# Mutating a nanobody against an Acidobacteriaceae cupredoxin domain

The target is a cupredoxin domain-containing protein from Acidobacteriaceae.

Target sequence: MRFIQSAVIAAALVVLNPMSRFAQQAQVKSTVPVITIHARRYEFSPANIILKQGQQVKLVFVSDDVTHSLAVAGLGLEVRIKKNHSSEVLLTPSKAGNFEGECSIYCGAGHDRMKLGIHVEK

Starting nanobody, numbered sequentially along the chain: QVKLEESGGGLVQAGGSLRLSCAASGRSLSLYIVGWFRQTPGKERELVAAINRRGDITHYADSVKGRFTISRDNAKSTVYLQMNSLKPEDTAVYYCAAKRLGYSKDYWGPGTQVTVSS

The two are predicted to dock like this:
């Protein structure tokens, strides 16, 4: 009885929730993964991110203090990160591997500590 | 190897202007991010202004914002610091620094003295 009701409830939930199917379809259309990266003197947070080769991702950069910039030469990225703005980048990585991003404008004495590790999985 | 040399320093009255130049030899600066730093005796070197490789992104210390302008001319391998409305507290040795992205070494000029009299 409970397994039959669970199967019927599961099927009824699927049947009784046509909006869940539409929401799931809308969710898939809008479900490009989003990674938010904060920049501050003297770090990016998170300092390491994992991407998938061939999978589109939206990177959202936010400054917590001053203007920063990120360059990732191996991925052909340079992103301005203005104070009080978010900067968005759509990226579909074509190469798997490890890439290092670094702050591409001097921000102070600790500038060389601002690194972003980007691992692109096959 | 890039070699940097600052010029344009000197003595100026408060309210006056100076234009510092940072000229590179040996290599073009077009691949380098550049910053102007200053240091007074007994204090740590502080960033004054910074510019990215293309020259379209800049940063300024709060103490100089609105008075100083950093710019670059990559064809001349030179970066400038236009300093307007100078104050006695702007008195320092000014250094330019350059770094090529992907490389850990920073290159520094020998510095130029700026003295602002009241």
């Amino acid at each position: 009885m409970r397994f039959i009701q669970s199967a019927v409830i599961a099927a009824a939930l699927v049947v009784l929730n046509p909006m869940s199917r539409f929401a799931q379809q809308a969710q898939v259309k809008s479900t490009v993964p989003v990674i938010t990266i904060h920049a501050r003197r003297y770090e990016f947070s998170p300092a390491n991110i994992i991407l998938k080769q061939g999978q589109q991702v939206k990177l959202v950069f936010v400054s917590d203090d001053v203007t920063h910039s990120l360059a990732v030469a191996g991925l052909g990225l340079e992103v301005r990160i203005k104070k009080n703005h978010s900067s968005e980048v759509l990226l579909t990585p074509s190469k798997a591997g490890n890439f290092e991003g670094e702050c591409s404008i001097y921000c102070g004495a600790g500038h060389d500590r601002m690194k972003l590790g980007i691992h692109v999985e096959k | 190897q890039v070699k940097l040399e600052e010029s344009g320093g000197g003595l100026v009255q408060a309210g006056g202007s100076l234009r510092l130049s940072c000229a590179a030899s040996g290599r073009s600066l077009s691949l380098y991010i550049v910053g102007w730093f200053r240091q007074t005796p007994g204090k740590e070197r502080e960033l004054v202004a910074a510019i990215n490789r293309r020259g379209d992104i800049t940063h300024y210390a709060d103490s100089v914002k609105g008075r100083f302008t950093i710019s670059r001319d990559n064809a001349k391998s030179t970066v400038y610091l236009q300093m307007n409305s100078l104050k006695p507290e702007d008195t320092a040795v000014y250094y330019c620094a350059a770094k090529r992205l992907g490389y850990s070494k920073d290159y520094w000029g020998p510095g130029t003295q700026v003295t602002v009299s009241s």

All structures here, and all verdicts on whether a mutation raises, lowers or preserves binding, come from computation rather than measurement.

## 1. L101R

L101R, in the nanobody's CDR3, reduces predicted binding. Leucine rests against target E102 and S104, whereas arginine only grazes A71, A73 and E102 and forms no salt bridge. Elsewhere, binder T58 gains a backbone hydrogen bond to target R80, binder H59 meets target T67, and binder R53 loses its salt bridge to target E78. The lost leucine packing is a plausible cause, and the starting sequence remains the working design.

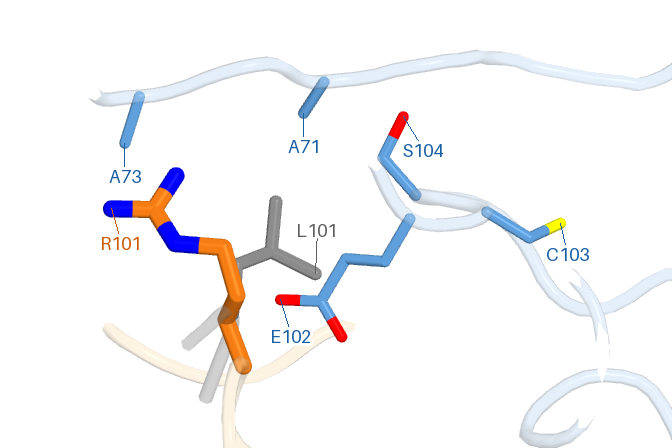
L101R near target A71, A73, E102 and S104, with the old side chain in gray, the new one in orange and target residues in blue. In every panel, a dashed line is a polar contact in that particular model; the text counts only contacts that most of the models share.

## 2. L101K

With L101K, the modelled interaction gets much weaker, and the complex can no longer be placed reliably. Lysine might look like a natural partner for target E102, but neither positive residue matches leucine here. That suggests the position needs nonpolar packing more than a complementary charge, so L101 stays.

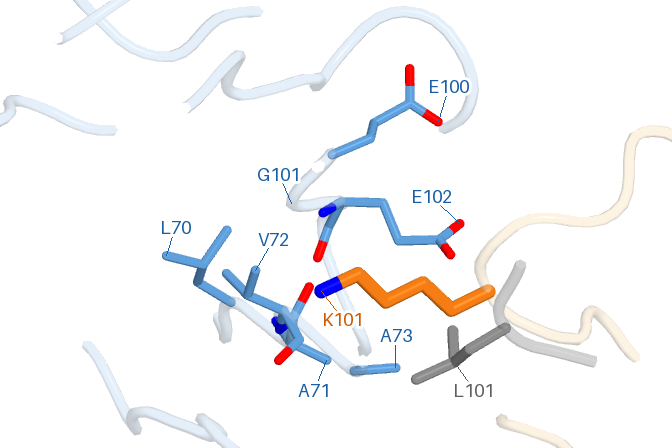
L101K laid onto the earlier design's pose, near target A71, A73, E100 and E102.

## 3. I33K

The CDR1 mutation I33K leaves predicted binding essentially unchanged. Lysine keeps isoleucine's contacts with target S104, I105 and Y106, and adds hydrogen bonds to H111 and the backbone of C103. Binder K99 also gains a backbone hydrogen bond to target Y106, while the binder's A50 loses target I105 and its R53 loses target E78. Gains and losses may simply cancel, and the working design keeps I33.

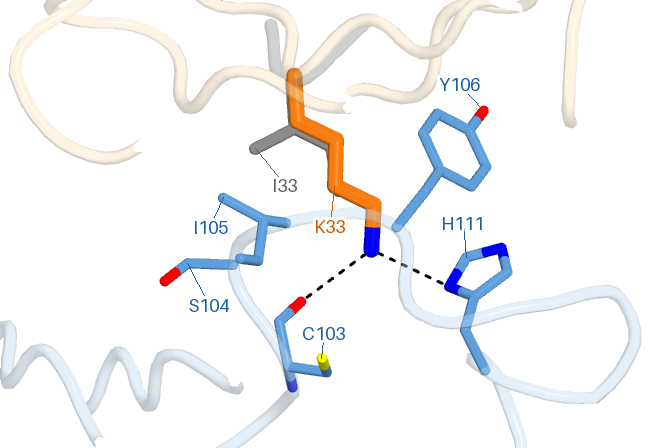
I33K beside target C103, S104, I105, Y106 and H111.

## 4. G35H

G35H, also in CDR1, is predicted to be very harmful and is dropped. The glycine makes only glancing contact with target Y106, and the histidine variant has no dependable docked structure. Glycine's lack of a side chain may be what leaves room for the tyrosine, in which case an imidazole ring would crowd it.

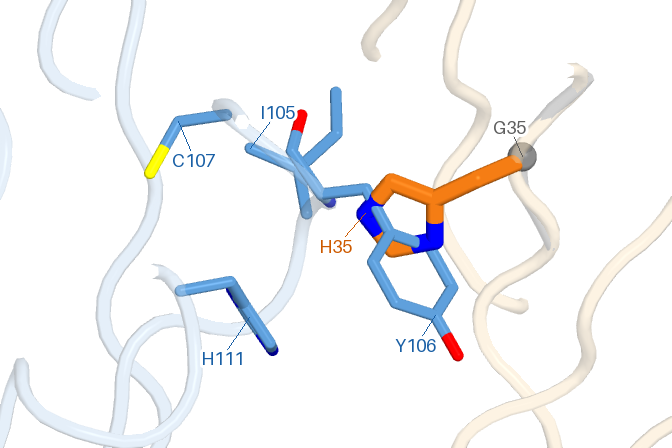
G35H laid onto the earlier design's pose, near target I105, Y106, C107 and H111.

## 5. A50I

The A50I variant is predicted to bind far more weakly, so alanine stays. This CDR2 residue lies against I105 and Y106 in a target loop. With isoleucine there is no trustworthy model of the complex to inspect, but a likely explanation is that the space fits a methyl group and little more.

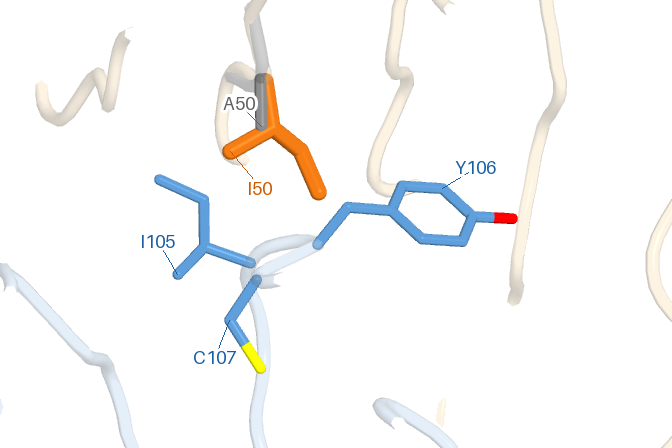
A50I laid onto the earlier design's pose, near target I105, Y106 and C107.

## 6. K99Q

Predicted binding falls sharply with K99Q in CDR3. The lysine forms a salt bridge with target E102 and leans against H111, while the glutamine variant yields no convincing binding arrangement. Glutamine is shorter and neutral, so it cannot supply that ion pair, which probably accounts for the loss. K99 is retained.

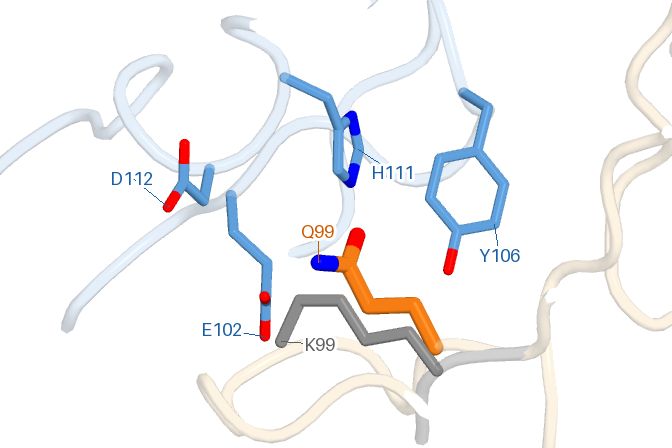
K99Q laid onto the earlier design's pose, near target E102, Y106, H111 and D112.

## 7. I57V

I57V, in CDR2, is predicted to be harmless, though it offers no gain. Isoleucine touches target S69, R80 and I105, and valine, one carbon smaller, keeps the last two. The S69 contact therefore seems to contribute little. The working design stays as it is.

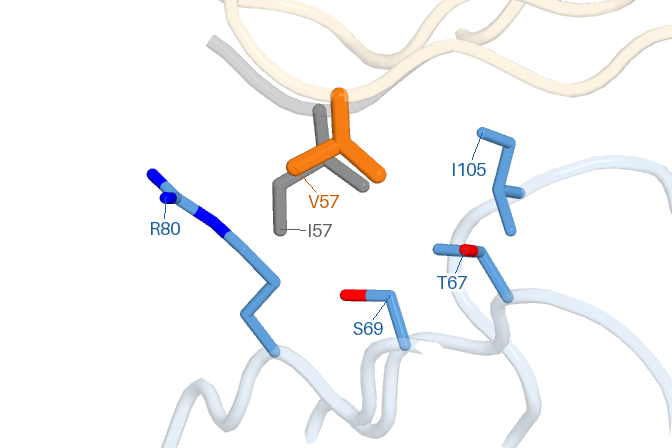
I57V among target T67, S69, R80 and I105.

## 8. I57L

I57L improves predicted binding. Leucine keeps target R80 and I105, gives up S69, and reaches the loop residues T67 and K82. It has the same atoms as isoleucine but branches one carbon farther from the backbone, which apparently spreads its methyl groups better over this patch. Arginine and lysine have long hydrocarbon stems, so even these charged residues can offer a packing surface. This variant becomes the working design.

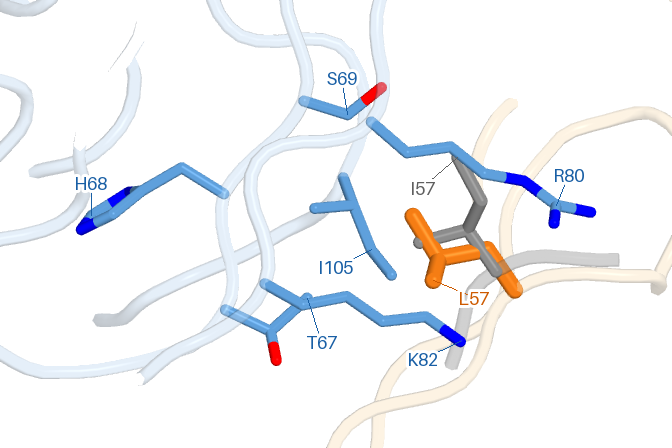
I57L among target T67, S69, R80, K82 and I105.

## 9. L57M

The modelled interaction gets weaker with L57M. Methionine returns to target S69, R80 and I105, losing leucine's contacts with T67 and K82. Both side chains are hydrophobic, so shape is the likelier difference: a flexible, unbranched chain does not seem to cover the same surface. L57 stays.

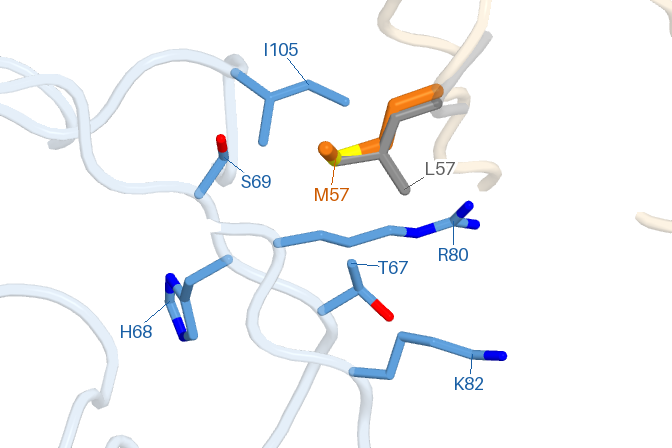
L57M among target T67, S69, R80, K82 and I105.

## 10. A50K

A50K greatly reduces predicted binding and is set aside. Alanine's fit against target I105 and Y106 gives way to a complex too uncertain to interpret. Burying a charge could add to the cost, but since nonpolar isoleucine also fares badly here, excess size is the simplest shared explanation.

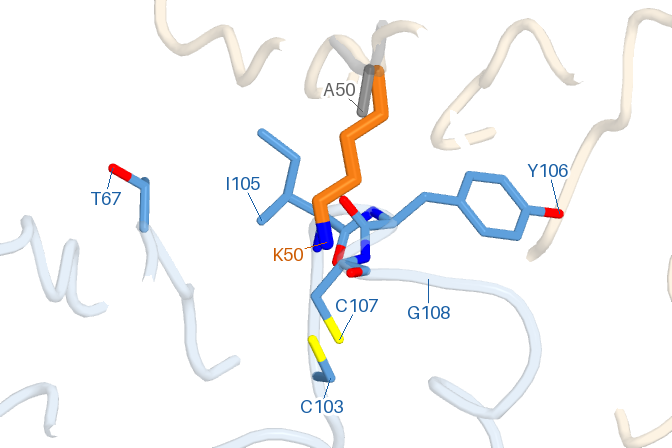
A50K laid onto the earlier design's pose, near target T67, I105, Y106 and C107.

## 11. D106I

Changing the nanobody's CDR3 aspartate with D106I is predicted to be very harmful. The aspartate hydrogen-bonds to target Y106 (the matching number is a coincidence) and H111. Isoleucine's side chain can make neither bond, which may be part of why no reliable complex emerges. The mutation is not kept.

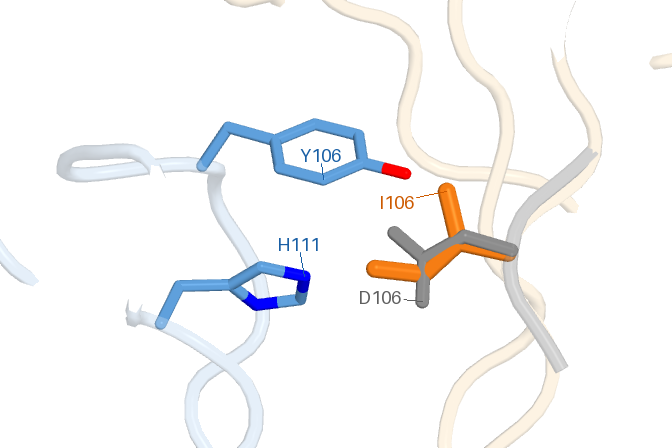
D106I laid onto the earlier design's pose, near target Y106 and H111.

## 12. L57Q

Putting in L57Q makes the modelled interaction much weaker. Glutamine still touches target R80 and I105 but misses T67 and K82, and the neighboring binder D56 loses the salt bridge it makes with R80 in the working design. A polar amide seems poorly suited to a spot that favors hydrocarbon packing, so leucine remains.

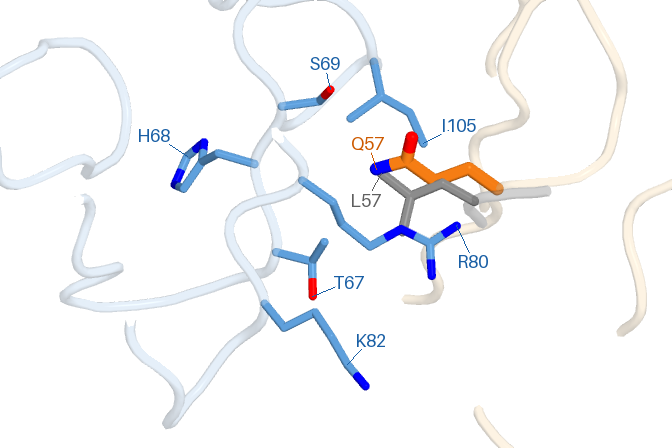
L57Q among target T67, S69, R80, K82 and I105.

## 13. D106L

The D106L variant is predicted to bind more weakly. Leucine lies against target Y106, but the aspartate's hydrogen bonds to Y106 and H111 are gone, and binder K99 no longer touches H111. Both hydrophobic replacements point to a preference for a polar partner here, although the contacts do not explain why leucine costs less than isoleucine. The binder keeps D106.

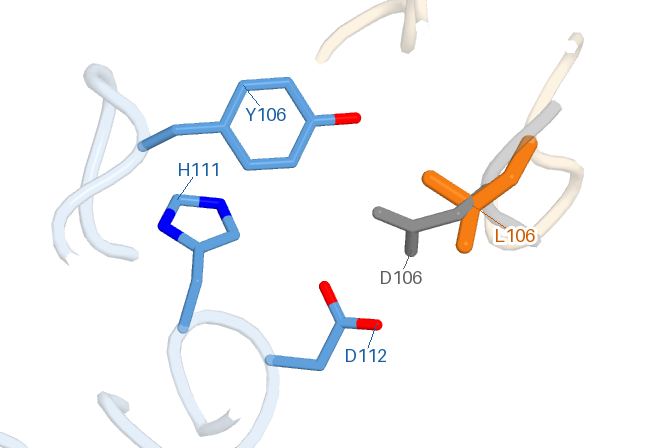
D106L near target Y106, H111 and D112.

## 14. R53N

Predicted binding is about the same with R53N in CDR2. Arginine forms a salt bridge with target E78, while asparagine has no consistent contact with the target. The ion pair evidently adds little, perhaps because water competes for both charges. With nothing gained, the working design keeps R53.

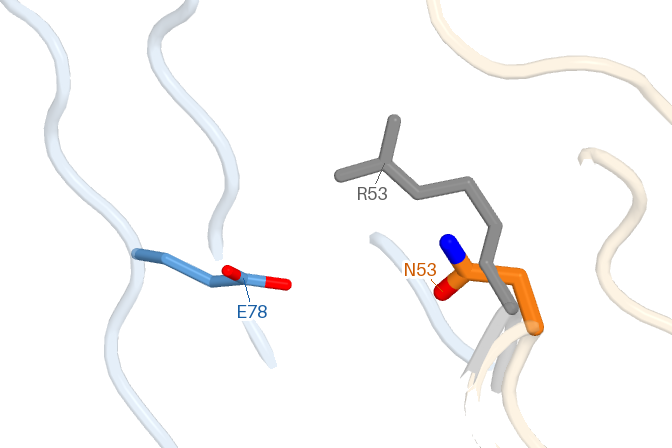
R53N near target E78.

## 15. G35F

G35F causes a large drop in predicted binding and is discarded. Where glycine just brushes target Y106, phenylalanine leaves the placement of the whole nanobody in doubt. Polar and nonpolar rings give the same result at this position, which supports the idea that there is too little room for either.

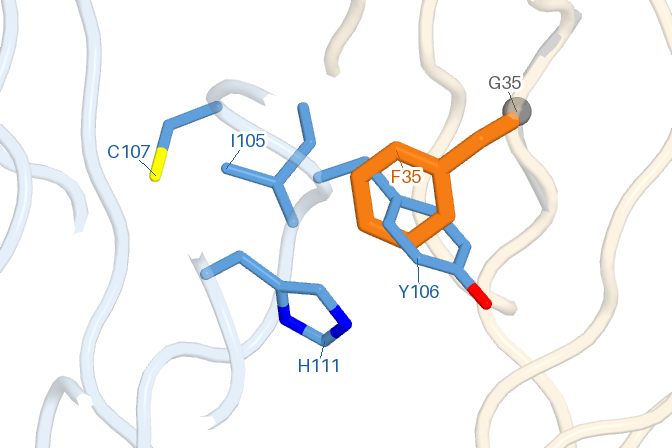
G35F laid onto the earlier design's pose, near target I105, Y106, C107 and H111.

## 16. R54G

R54G is predicted to be harmless. This CDR2 arginine only skims target E78, and glycine makes no lasting contact. Removing the entire side chain has no clear effect, again suggesting that the E78 region matters little. The mutation is not carried forward.

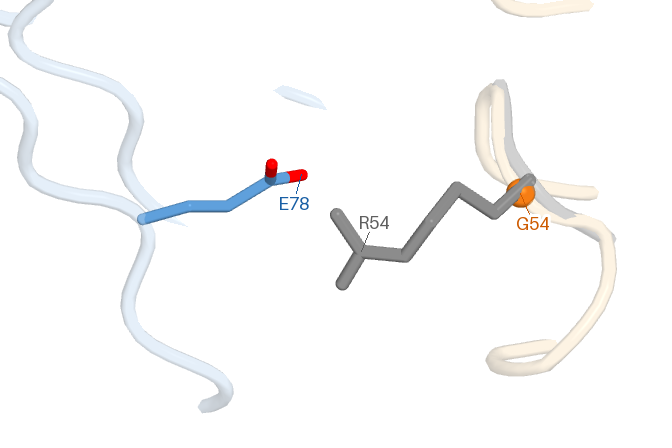
R54G near target E78.

## 17. A97V

With A97V, at the base of CDR3, the nanobody is predicted to bind more tightly. Both alanine and valine contact target Y106, and the only other change is that binder K99 loses its contact with target H111. No new partner explains the gain, but valine's two extra carbons may fill space beside the tyrosine ring. V97 joins L57 in the working design.

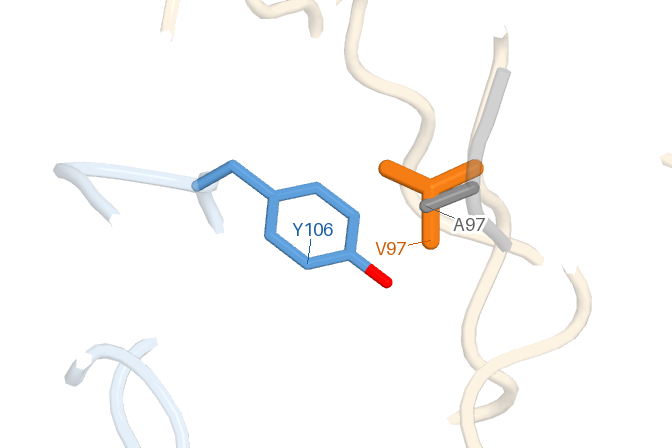
A97V beside target Y106.

## 18. L57I

L57I, which restores the original residue with V97 now present, reduces predicted binding. Isoleucine touches target R80 and I105 but not T67 or K82, and binder D56 loses its salt bridge with R80. Leucine's advantage thus holds with either alanine or valine at position 97, and L57 is kept.

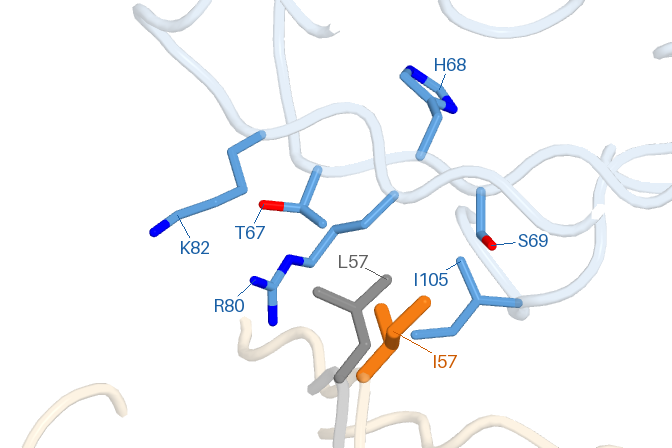
L57I among target T67, S69, R80, K82 and I105.

## The final design and what this target wants

The best design carries I57L and A97V. It is predicted to bind much more tightly than the starting nanobody, although confidence in its modelled interface is only moderate.

Final sequence: QVKLEESGGGLVQAGGSLRLSCAASGRSLSLYIVGWFRQTPGKERELVAAINRRGDLTHYADSVKGRFTISRDNAKSTVYLQMNSLKPEDTAVYYCVAKRLGYSKDYWGPGTQVTVSS

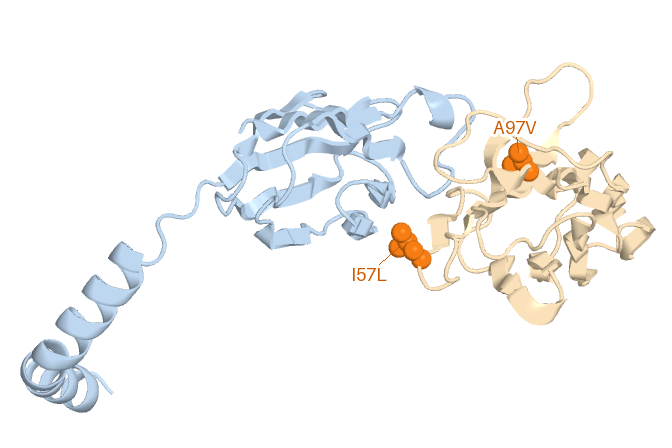
The whole final complex, with the target in pale blue, the binder in pale orange and the side chains changed by I57L and A97V as orange spheres.

The predictions favor a close fit around the target loop from S104 to G108, especially Y106. Binder I33, F37, L47, A50 and V97 all surround that tyrosine, though the framework residues F37 and L47 were never varied. Valine is preferred over alanine at binder position 97, and position 33 accepts lysine as well as isoleucine. Positions 35 and 50 do best with glycine and alanine, and bulky side chains at either are worth avoiding.

At binder position 57, the models favor leucine, the only residue tried that reaches target T67 and K82 as well as R80 and I105. Other hydrophobic shapes do less well, and glutamine does much worse. Leucine is also preferred over either positive residue at binder position 101, against target E102 and S104.

Among the polar contacts, the predictions favor keeping binder K99 paired with target E102, and binder D106 hydrogen-bonded to target Y106. Neutralizing the first or making the second hydrophobic weakens the modelled interaction. Binder R53 and R54, near target E78, can each be replaced at little predicted cost, so a salt bridge in a model is not enough to show that a residue matters.